User: The target is a thiamine diphosphokinase from unclassified Chloroflexota, possibly just one domain of it: MHLLVGDLDSLPLADAAALAAEQVPIRRVPAEKDDTDLELALAYALADGPGPVIICGALGGRTDHLLANVLLLARPDLAGRDIVLADAAETVRLLIAPRPDGGPAQAALPGAAGDPLTLLPLGADAEGVSTAGLYYPLADETLHEGRARGVSNVFTEARAHVTLRRGRLLLIHTAA

The starting design is a 72-residue minibinder: MKFKIIFDKFEQGKFGFIPEKISDNELKIQFFNKDYKKDMEIIKKYLKRVSKEMGVKFEFKEKKNVLYVYQQ

Folding the sequences together gives this model.
């Protein structure tokens, strides 16, 4: 298990001396911009190895921060990386296809029957969407950006699988 | 299993905590806010979600303002 801590400026000053005794790698970042702290933490995590990165606390609170965090996943240099935004009840992933190797993007999602799953095209139509383990099957379909068709789905099993041939597709999983 | 967790503090309040990796299967999290029990419960909820996403099991032990997290 690897754990990265964000900006130290969010810690109470009265307890700063207690932090010096901890064994956790705490990176000091320049106090330039608050919205760059997640970007720096993510860059560090991605440079530290190929495994999945789970970003907790990124979905609650203000809508503008939520949207900024979701749009962060759309950066082209993150294509092919496994990054999950999470809170207690929801996760958000972004599939970007084609992958750097030219193949389709895919996600295998653990869940439970009855869990909602929302599929949202981002920035363009999502082409070649195929699903398994969901109530509304999609087989090599185009989901059009800004339209409701195909967006809402539900787990029928303990796992769902989504494949995307071209575009960007948000996967929003809510625990029932 | 190898994965990475980032705790992104959000606008609803500052979490005052420091995680420490004790071993590959043990994490110690020390909380500093006066209402640390509320913060501790939120962090446990996040870790329960990570448990589901990654297929791992966590056990939690609380001692005052410290949360010990054990991966099975």
């Amino acid at each position: 298990m690897h754990l990265l801590v964000g900006d130290l400026d969010s810690l109470p000053l009265a307890d700063a001396a207690a932090l010096a005794a901890e064994q956790v790698p705490i990176r000091r970042v320049p106090a330039e911009k608050d919205d760059t702290d997640l970007e720096l933490a993510l860059a560090y995590a991605l440079a530290d190895g190929p495994g999945p990165v789970i970003i907790c606390g990124a979905l609650g609170g203000r809508t503008d921060h939520l949207l900024a965090n979701v749009l962060l996943l759309a950066r082209p240099d993150l294509a092919g990386r496994d990054i999950v935004l999470a809170d207690a009840a929801e996760t958000v992933r972004l599939l970007i296809a084609p992958r750097p190797d030219g193949g389709p993007a895919q996600a295998a999602l653990p869940g439970a029957a009855g869990d909602p799953l929302t599929l949202l095209p981002l920035g363009a139509d999502a082409e070649g969407v195929s699903t398994a383990g969901l109530y509304y099957p999609l087989a090599d379909e185009t989901l059009h950006e800004g339209r409701a068709r195909g967006v809402s789905n539900v787990f029928t099993e303990a796992r769902a699988h989504v494949t995307l041939r071209r575009g960007r597709l948000l996967l929003i999983h809510t625990a029932a | 299993m190898k994965f990475k967790i980032i705790f992104d503090k959000f606008e609803q309040g500052k979490f005052g905590f420091i995680p420490e990796k004790i071993s590959d299967n043990e994490l110690k999290i020390q909380f500093f806010n006066k209402d640390y029990k509320k913060d501790m419960e939120i962090i446990k909820k996040y870790l329960k979600r990570v448990s589901k996403e990654m297929g791992v099991k966590f056990e939690f032990k609380e001692k005052k303002n410290v949360l010990y997290v054990y991966q099975q």

Where does it sit?

Model: Its first strand lies between two target strands, pairing with His2 to Leu4 on one side and Ile54 to Cys56 on the other. Its helix covers target Ile54 and the region from Asp87 to Arg93. All structures and outcomes here are computed, with no binder made or tested. Each trial is compared with the template, the best design so far.

User: Is the variant with p.Phe7Tyr, p.Lys21Arg, p.Arg49Leu and p.Lys52Glu a poorer binder than the starting template?

Model: Yes, far poorer in prediction, with no reliable placement. In the template, binder Phe7 rests on target Leu3 and Cys56, and binder Arg49 hydrogen-bonds to target His173. Burying a hydroxyl or losing that bond might hurt, but neither is isolated.

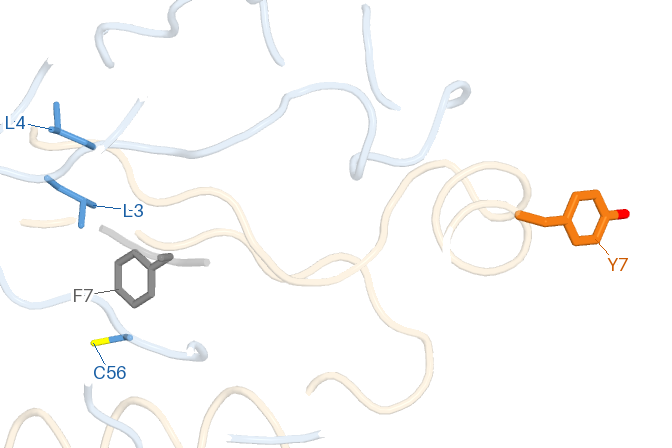
p.Phe7Tyr overlaid on the template pose near target Leu3, Leu4 and Cys56, with the old side chain gray, the new orange and target residues blue. Here and below, any dashes link polar atoms that lie close in one sampled model; the description keeps to bonds found in a majority of the models.

User: Would you expect p.Lys21Gln alone to help engagement?

Model: No, it should hinder it greatly, and no convincing pose emerges. Binder Lys21 only grazes target Met1 and His2, so its contacts don't explain this.

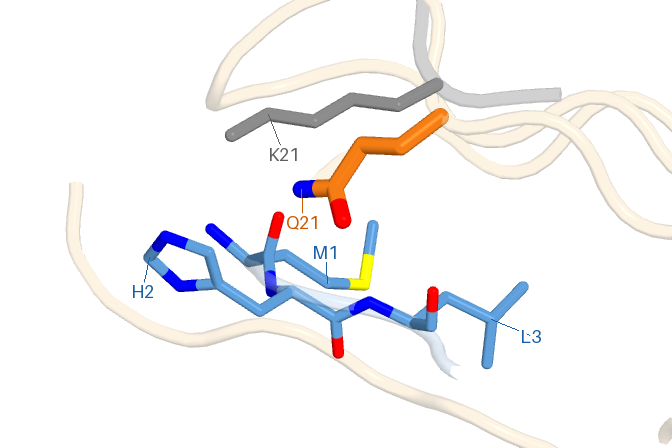
p.Lys21Gln overlaid on the template pose near target Met1, His2 and Leu3.

User: Briefly: p.Glu20Gln and binding?

Model: No appreciable predicted effect. This second-strand residue trades a glancing contact with target Val24 for one with Leu3. The pose shifts, but the template stays.

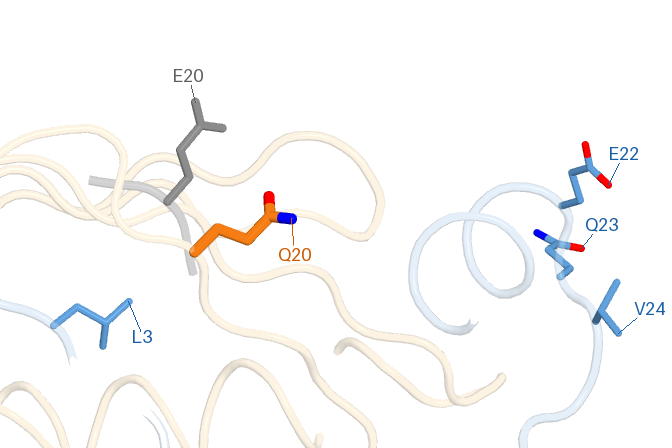
p.Glu20Gln with target Leu3, Glu22, Gln23 and Val24.

User: Is the p.Tyr46Arg variant a poorer binder?

Model: Yes, it is predicted to be poorer. On the binder's helix, Tyr46 covers target Cys56, Gly57 and Asp87. Arginine forms a salt bridge with Asp87 but leaves the other two, suggesting that charge cannot replace nonpolar packing here.

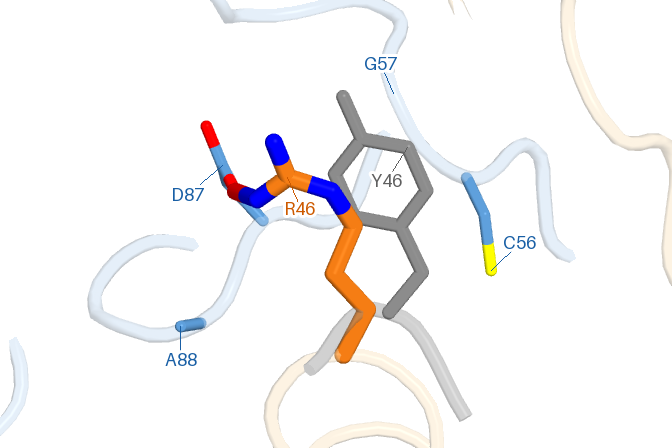
p.Tyr46Arg with target Cys56, Gly57, Asp87 and Ala88.

User: Would you expect p.Glu11Asn, p.Ile18Lys, p.Glu20Gln and p.Lys21Gln together to help?

Model: Yes, they should, and this becomes the template. The pose shifts, and binder Gln21 now lies against target His2 and Leu3, its amide hydrogen-bonding to the backbone of Met1 and Leu3. Binder residue 11 moves from target His65 to Gly57, while residue 18 lets go of target Leu19. Since p.Lys21Gln fares so badly alone, the gain seems to depend on the combination.

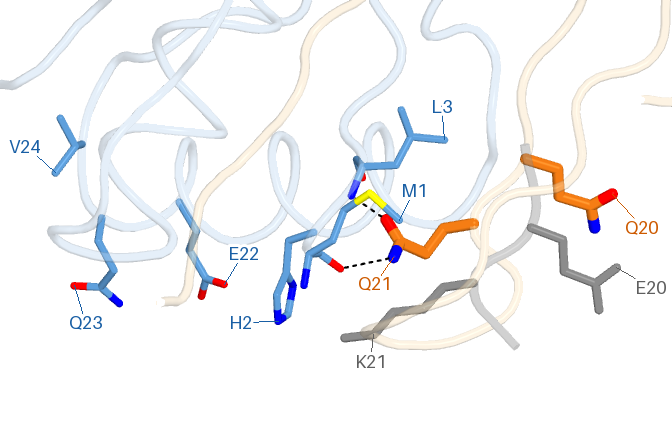
p.Lys21Gln and p.Glu20Gln with target Met1 to Leu3 and Glu22 to Val24.

User: Briefly: p.Tyr46Val and binding?

Model: About the same in prediction, so the template stays. Valine keeps target Asp87 and Ala88 and touches Cys56 in place of Gly57. A smaller hydrophobic side chain apparently suffices.

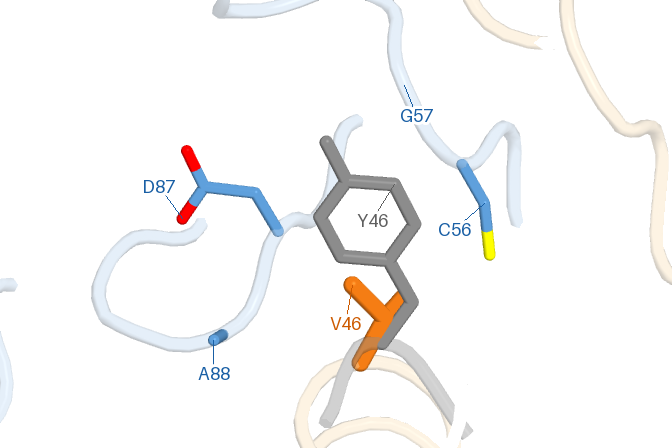
p.Tyr46Val with target Cys56, Gly57, Asp87 and Ala88.

User: Is the p.Lys4Tyr variant a poorer binder?

Model: No, it is predicted to be better, and it is carried forward. In the binder's first strand, Lys4 contacts target Ala45 and forms a salt bridge with Asp48. Tyrosine keeps the backbone pairing, spreads onto target His2, Gly49, Gly51 and Val53, and hydrogen-bonds to Asp48 and the Gly49 backbone. Binder Lys2 takes over the salt bridge. The ring probably fills this spot better while its hydroxyl satisfies the polar rim.

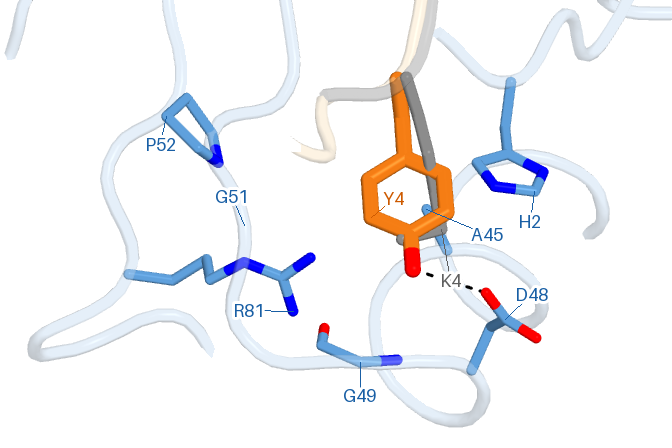
p.Lys4Tyr with target His2, Ala45, Asp48, Gly49 and Gly51.

User: Would you expect p.Phe7His, p.Lys45Met, p.Tyr46Leu and p.Arg49Ile to help?

Model: No, they should hinder engagement severely, leaving no dependable pose. Histidine puts a polar ring where binder Phe7 meets target Leu3 and Cys56, and isoleucine cannot make binder Arg49's hydrogen bond to the target Ala88 backbone. Any of the substitutions could contribute.

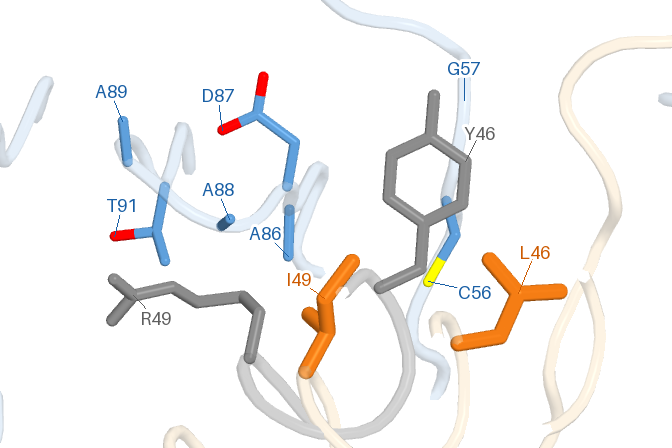
p.Arg49Ile and p.Tyr46Leu with target Cys56, Gly57, Asp87, Ala88 and Thr91.

User: Briefly: p.Ile6Val, p.Glu26Gln, p.Arg49Leu and p.Val50Ile, and binding?

Model: A large predicted impairment. Shortening binder Ile6 keeps the strand pairing but loses target Ala41, Leu42 and Val53, plausibly leaving a hydrophobic pocket underfilled. Binder Leu49 also loses target Ala88, so the blame may be shared. Binder Ile50 gains target Cys56, and residue 26 stays peripheral.

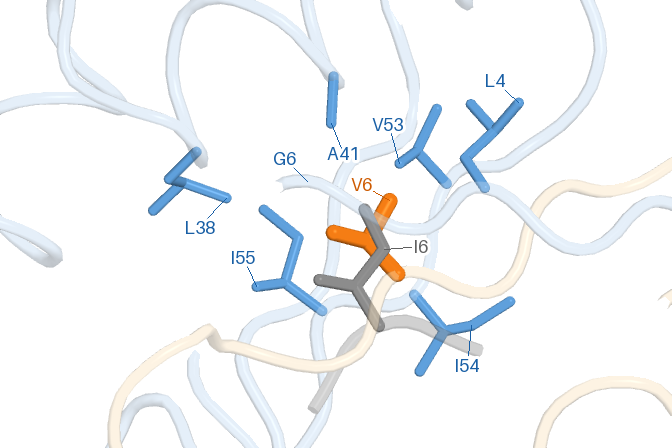
p.Ile6Val with target Leu4, Leu38, Ala41, Val53 and Ile55.

User: Is the p.Tyr46Asn variant a poorer binder?

Model: Yes, poorer in the prediction. Asparagine hydrogen-bonds to the target Ala88 backbone but gives up tyrosine's packing on Cys56, Gly57, Asp87 and Ala88. With the arginine and valine results, this suggests that hydrophobic character matters more than size.

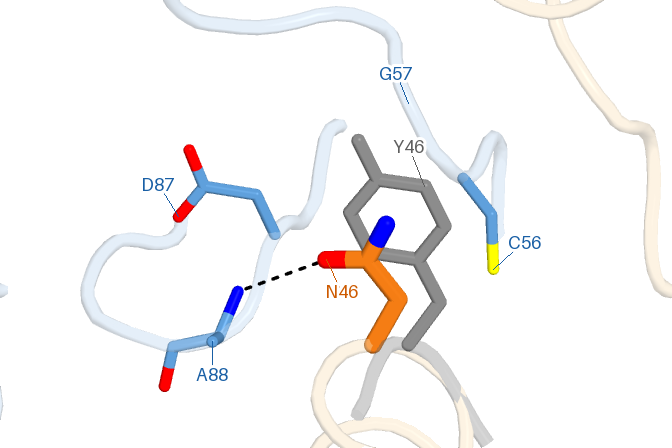
p.Tyr46Asn with target Cys56, Gly57, Asp87 and Ala88.

User: Would you expect p.Asn25Thr to help?

Model: No, predicted engagement seems unaffected, and the template stays. Either side chain in this binder loop merely brushes target Met1.

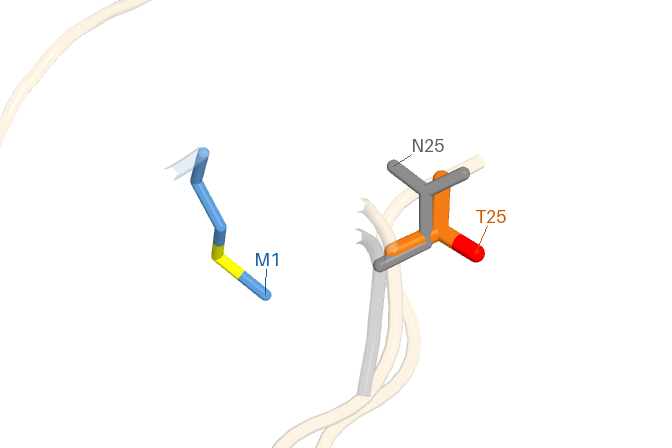
p.Asn25Thr with target Met1.

User: Briefly: p.Phe3Tyr, p.Ile6Thr, p.Asn11Ile and p.Arg49Tyr, and binding?

Model: They impair predicted binding greatly, and the binder finds no trustworthy position. Binder Phe3 and Ile6 both occupy nonpolar sites, where hydroxyls may fit poorly. Isoleucine also lacks the amide of binder Asn11, which in this template hydrogen-bonds to target His65 and the Gly57 and Gly60 backbone. These effects cannot be separated.

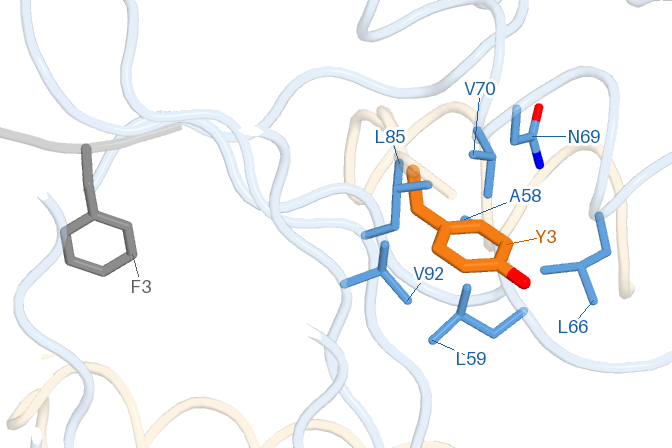
p.Phe3Tyr overlaid on the template pose, with target Ala58, Leu59, Leu66, Asn69 and Val70.

User: Is the variant with p.Lys2Asp, p.Lys9Met, p.Tyr46Leu and p.Glu53Leu a poorer binder?

Model: Yes, it is modelled as far poorer. Binder residues 2, 9 and 53 lose their salt bridges to target Asp48, Asp7 and Arg93, respectively. Binder Leu46 still packs much as tyrosine does, so the lost charge pairs are likelier causes, though none is isolated.

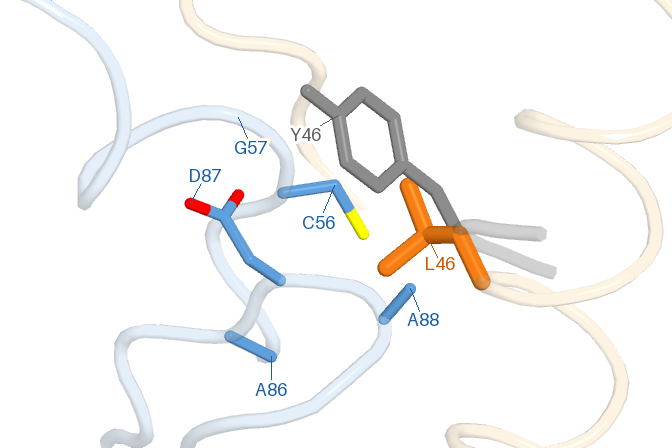
p.Tyr46Leu with target Cys56, Gly57, Ala86, Asp87 and Ala88.

User: Would you expect p.Ile5Met, p.Phe10Thr, p.Gln12Thr and p.Glu53Trp to help?

Model: No, they should hinder it greatly. Binder residues 5 and 53 both lose target Ile54, and tryptophan cannot pair with target Arg93. Binder residue 12 loses its hydrogen bond to the target Gly57 backbone, although Thr10 still meets target His65. The losses may add up.

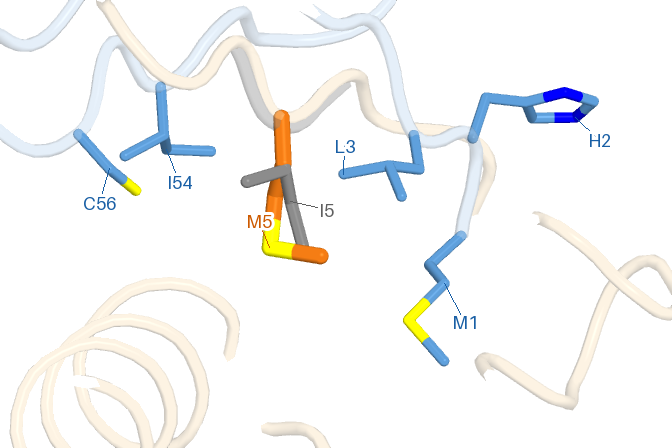
p.Ile5Met with target His2, Leu3, Ile54 and Cys56.

User: Briefly: p.Phe10Asn, p.Gln12Tyr, p.Leu27Gln and p.Lys45Asn, and binding?

Model: They impair it, as predicted by the model. Binder residues 10 and 12 now only skim target His65 and Gly57, and residue 45 leaves target Ala88. Binder Gln27 keeps leucine's contacts with target Met1 and Leu3, so the cost may lie with the other substitutions.

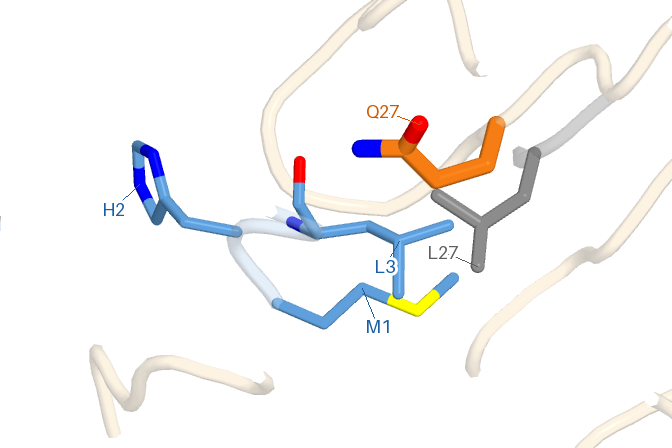
p.Leu27Gln with target Met1, His2 and Leu3.

User: Is the variant with p.Phe7Lys, p.Asp24Glu, p.Glu53Gln and p.Gln71Asn a poorer binder?

Model: Yes, far poorer in prediction, and it adopts a different pose. Binder residue 7 loses its packing on target Leu3 and Cys56 and its backbone pairing, perhaps because a charge is unwelcome there. Binder residues 24 and 71 release target Met1, and residue 53 loses target Arg93, so no single cause is established.

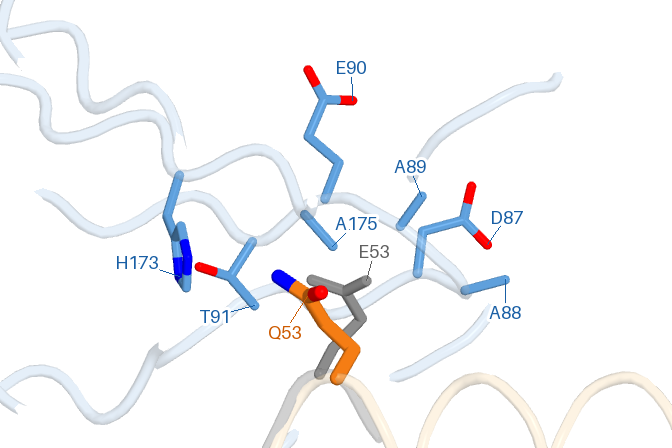
p.Glu53Gln with the template overlaid on the new pose, near target Ala88, Ala89 and Thr91.

User: Would you expect p.Ile5Val to help?

Model: No, it should hinder engagement. Valine keeps the backbone bonds to target His2 and Leu4 and the contact with Leu3, but no longer reaches Ile54. Methionine misses Ile54 too, suggesting that isoleucine's particular shape suits the space.

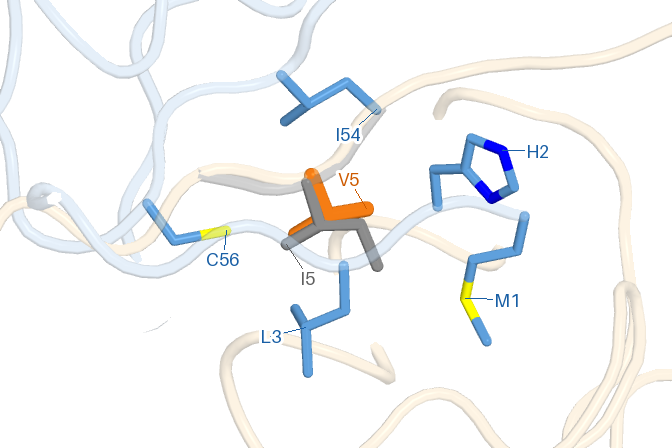
p.Ile5Val with target His2, Leu3, Ile54 and Cys56.

User: Which design is best overall?

Model: The one carrying p.Lys4Tyr, p.Glu11Asn, p.Ile18Lys, p.Glu20Gln and p.Lys21Gln. It is predicted to bind far better than the start, with a confidently modelled interface: MKFYIIFDKFNQGKFGFKPQQISDNELKIQFFNKDYKKDMEIIKKYLKRVSKEMGVKFEFKEKKNVLYVYQQ

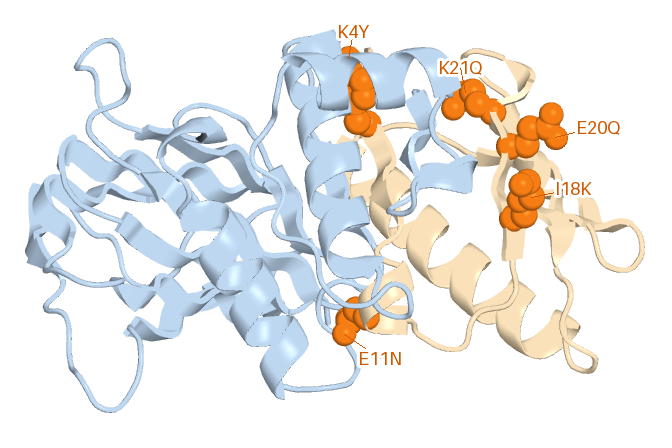
The final complex, with the target pale blue, the binder pale orange and side chains differing from the start as orange spheres.

User: What does this target want from a binder?

Model: The predictions favor a binder strand paired with both target strands, carrying tyrosine at position 4 to reach target Asp48 and Gly49, and isoleucine at 5 to span target Leu3 and Ile54. On the binder's helix, they favor a hydrophobic residue at 46, where tyrosine and valine both serve.

Grouped substitutions give weaker support for hydrophobic Phe3, Ile6 and Phe7 in the binder, for amides at 11, 12 and 21 that bond to target backbone, and for Arg49 beside target Ala88. The same goes for binder Lys2, Lys9 and Glu53 opposite target Asp48, Asp7 and Arg93.

The predictions argue against shortening binder Ile5, placing arginine or asparagine at 46, and introducing Gln21 on its own.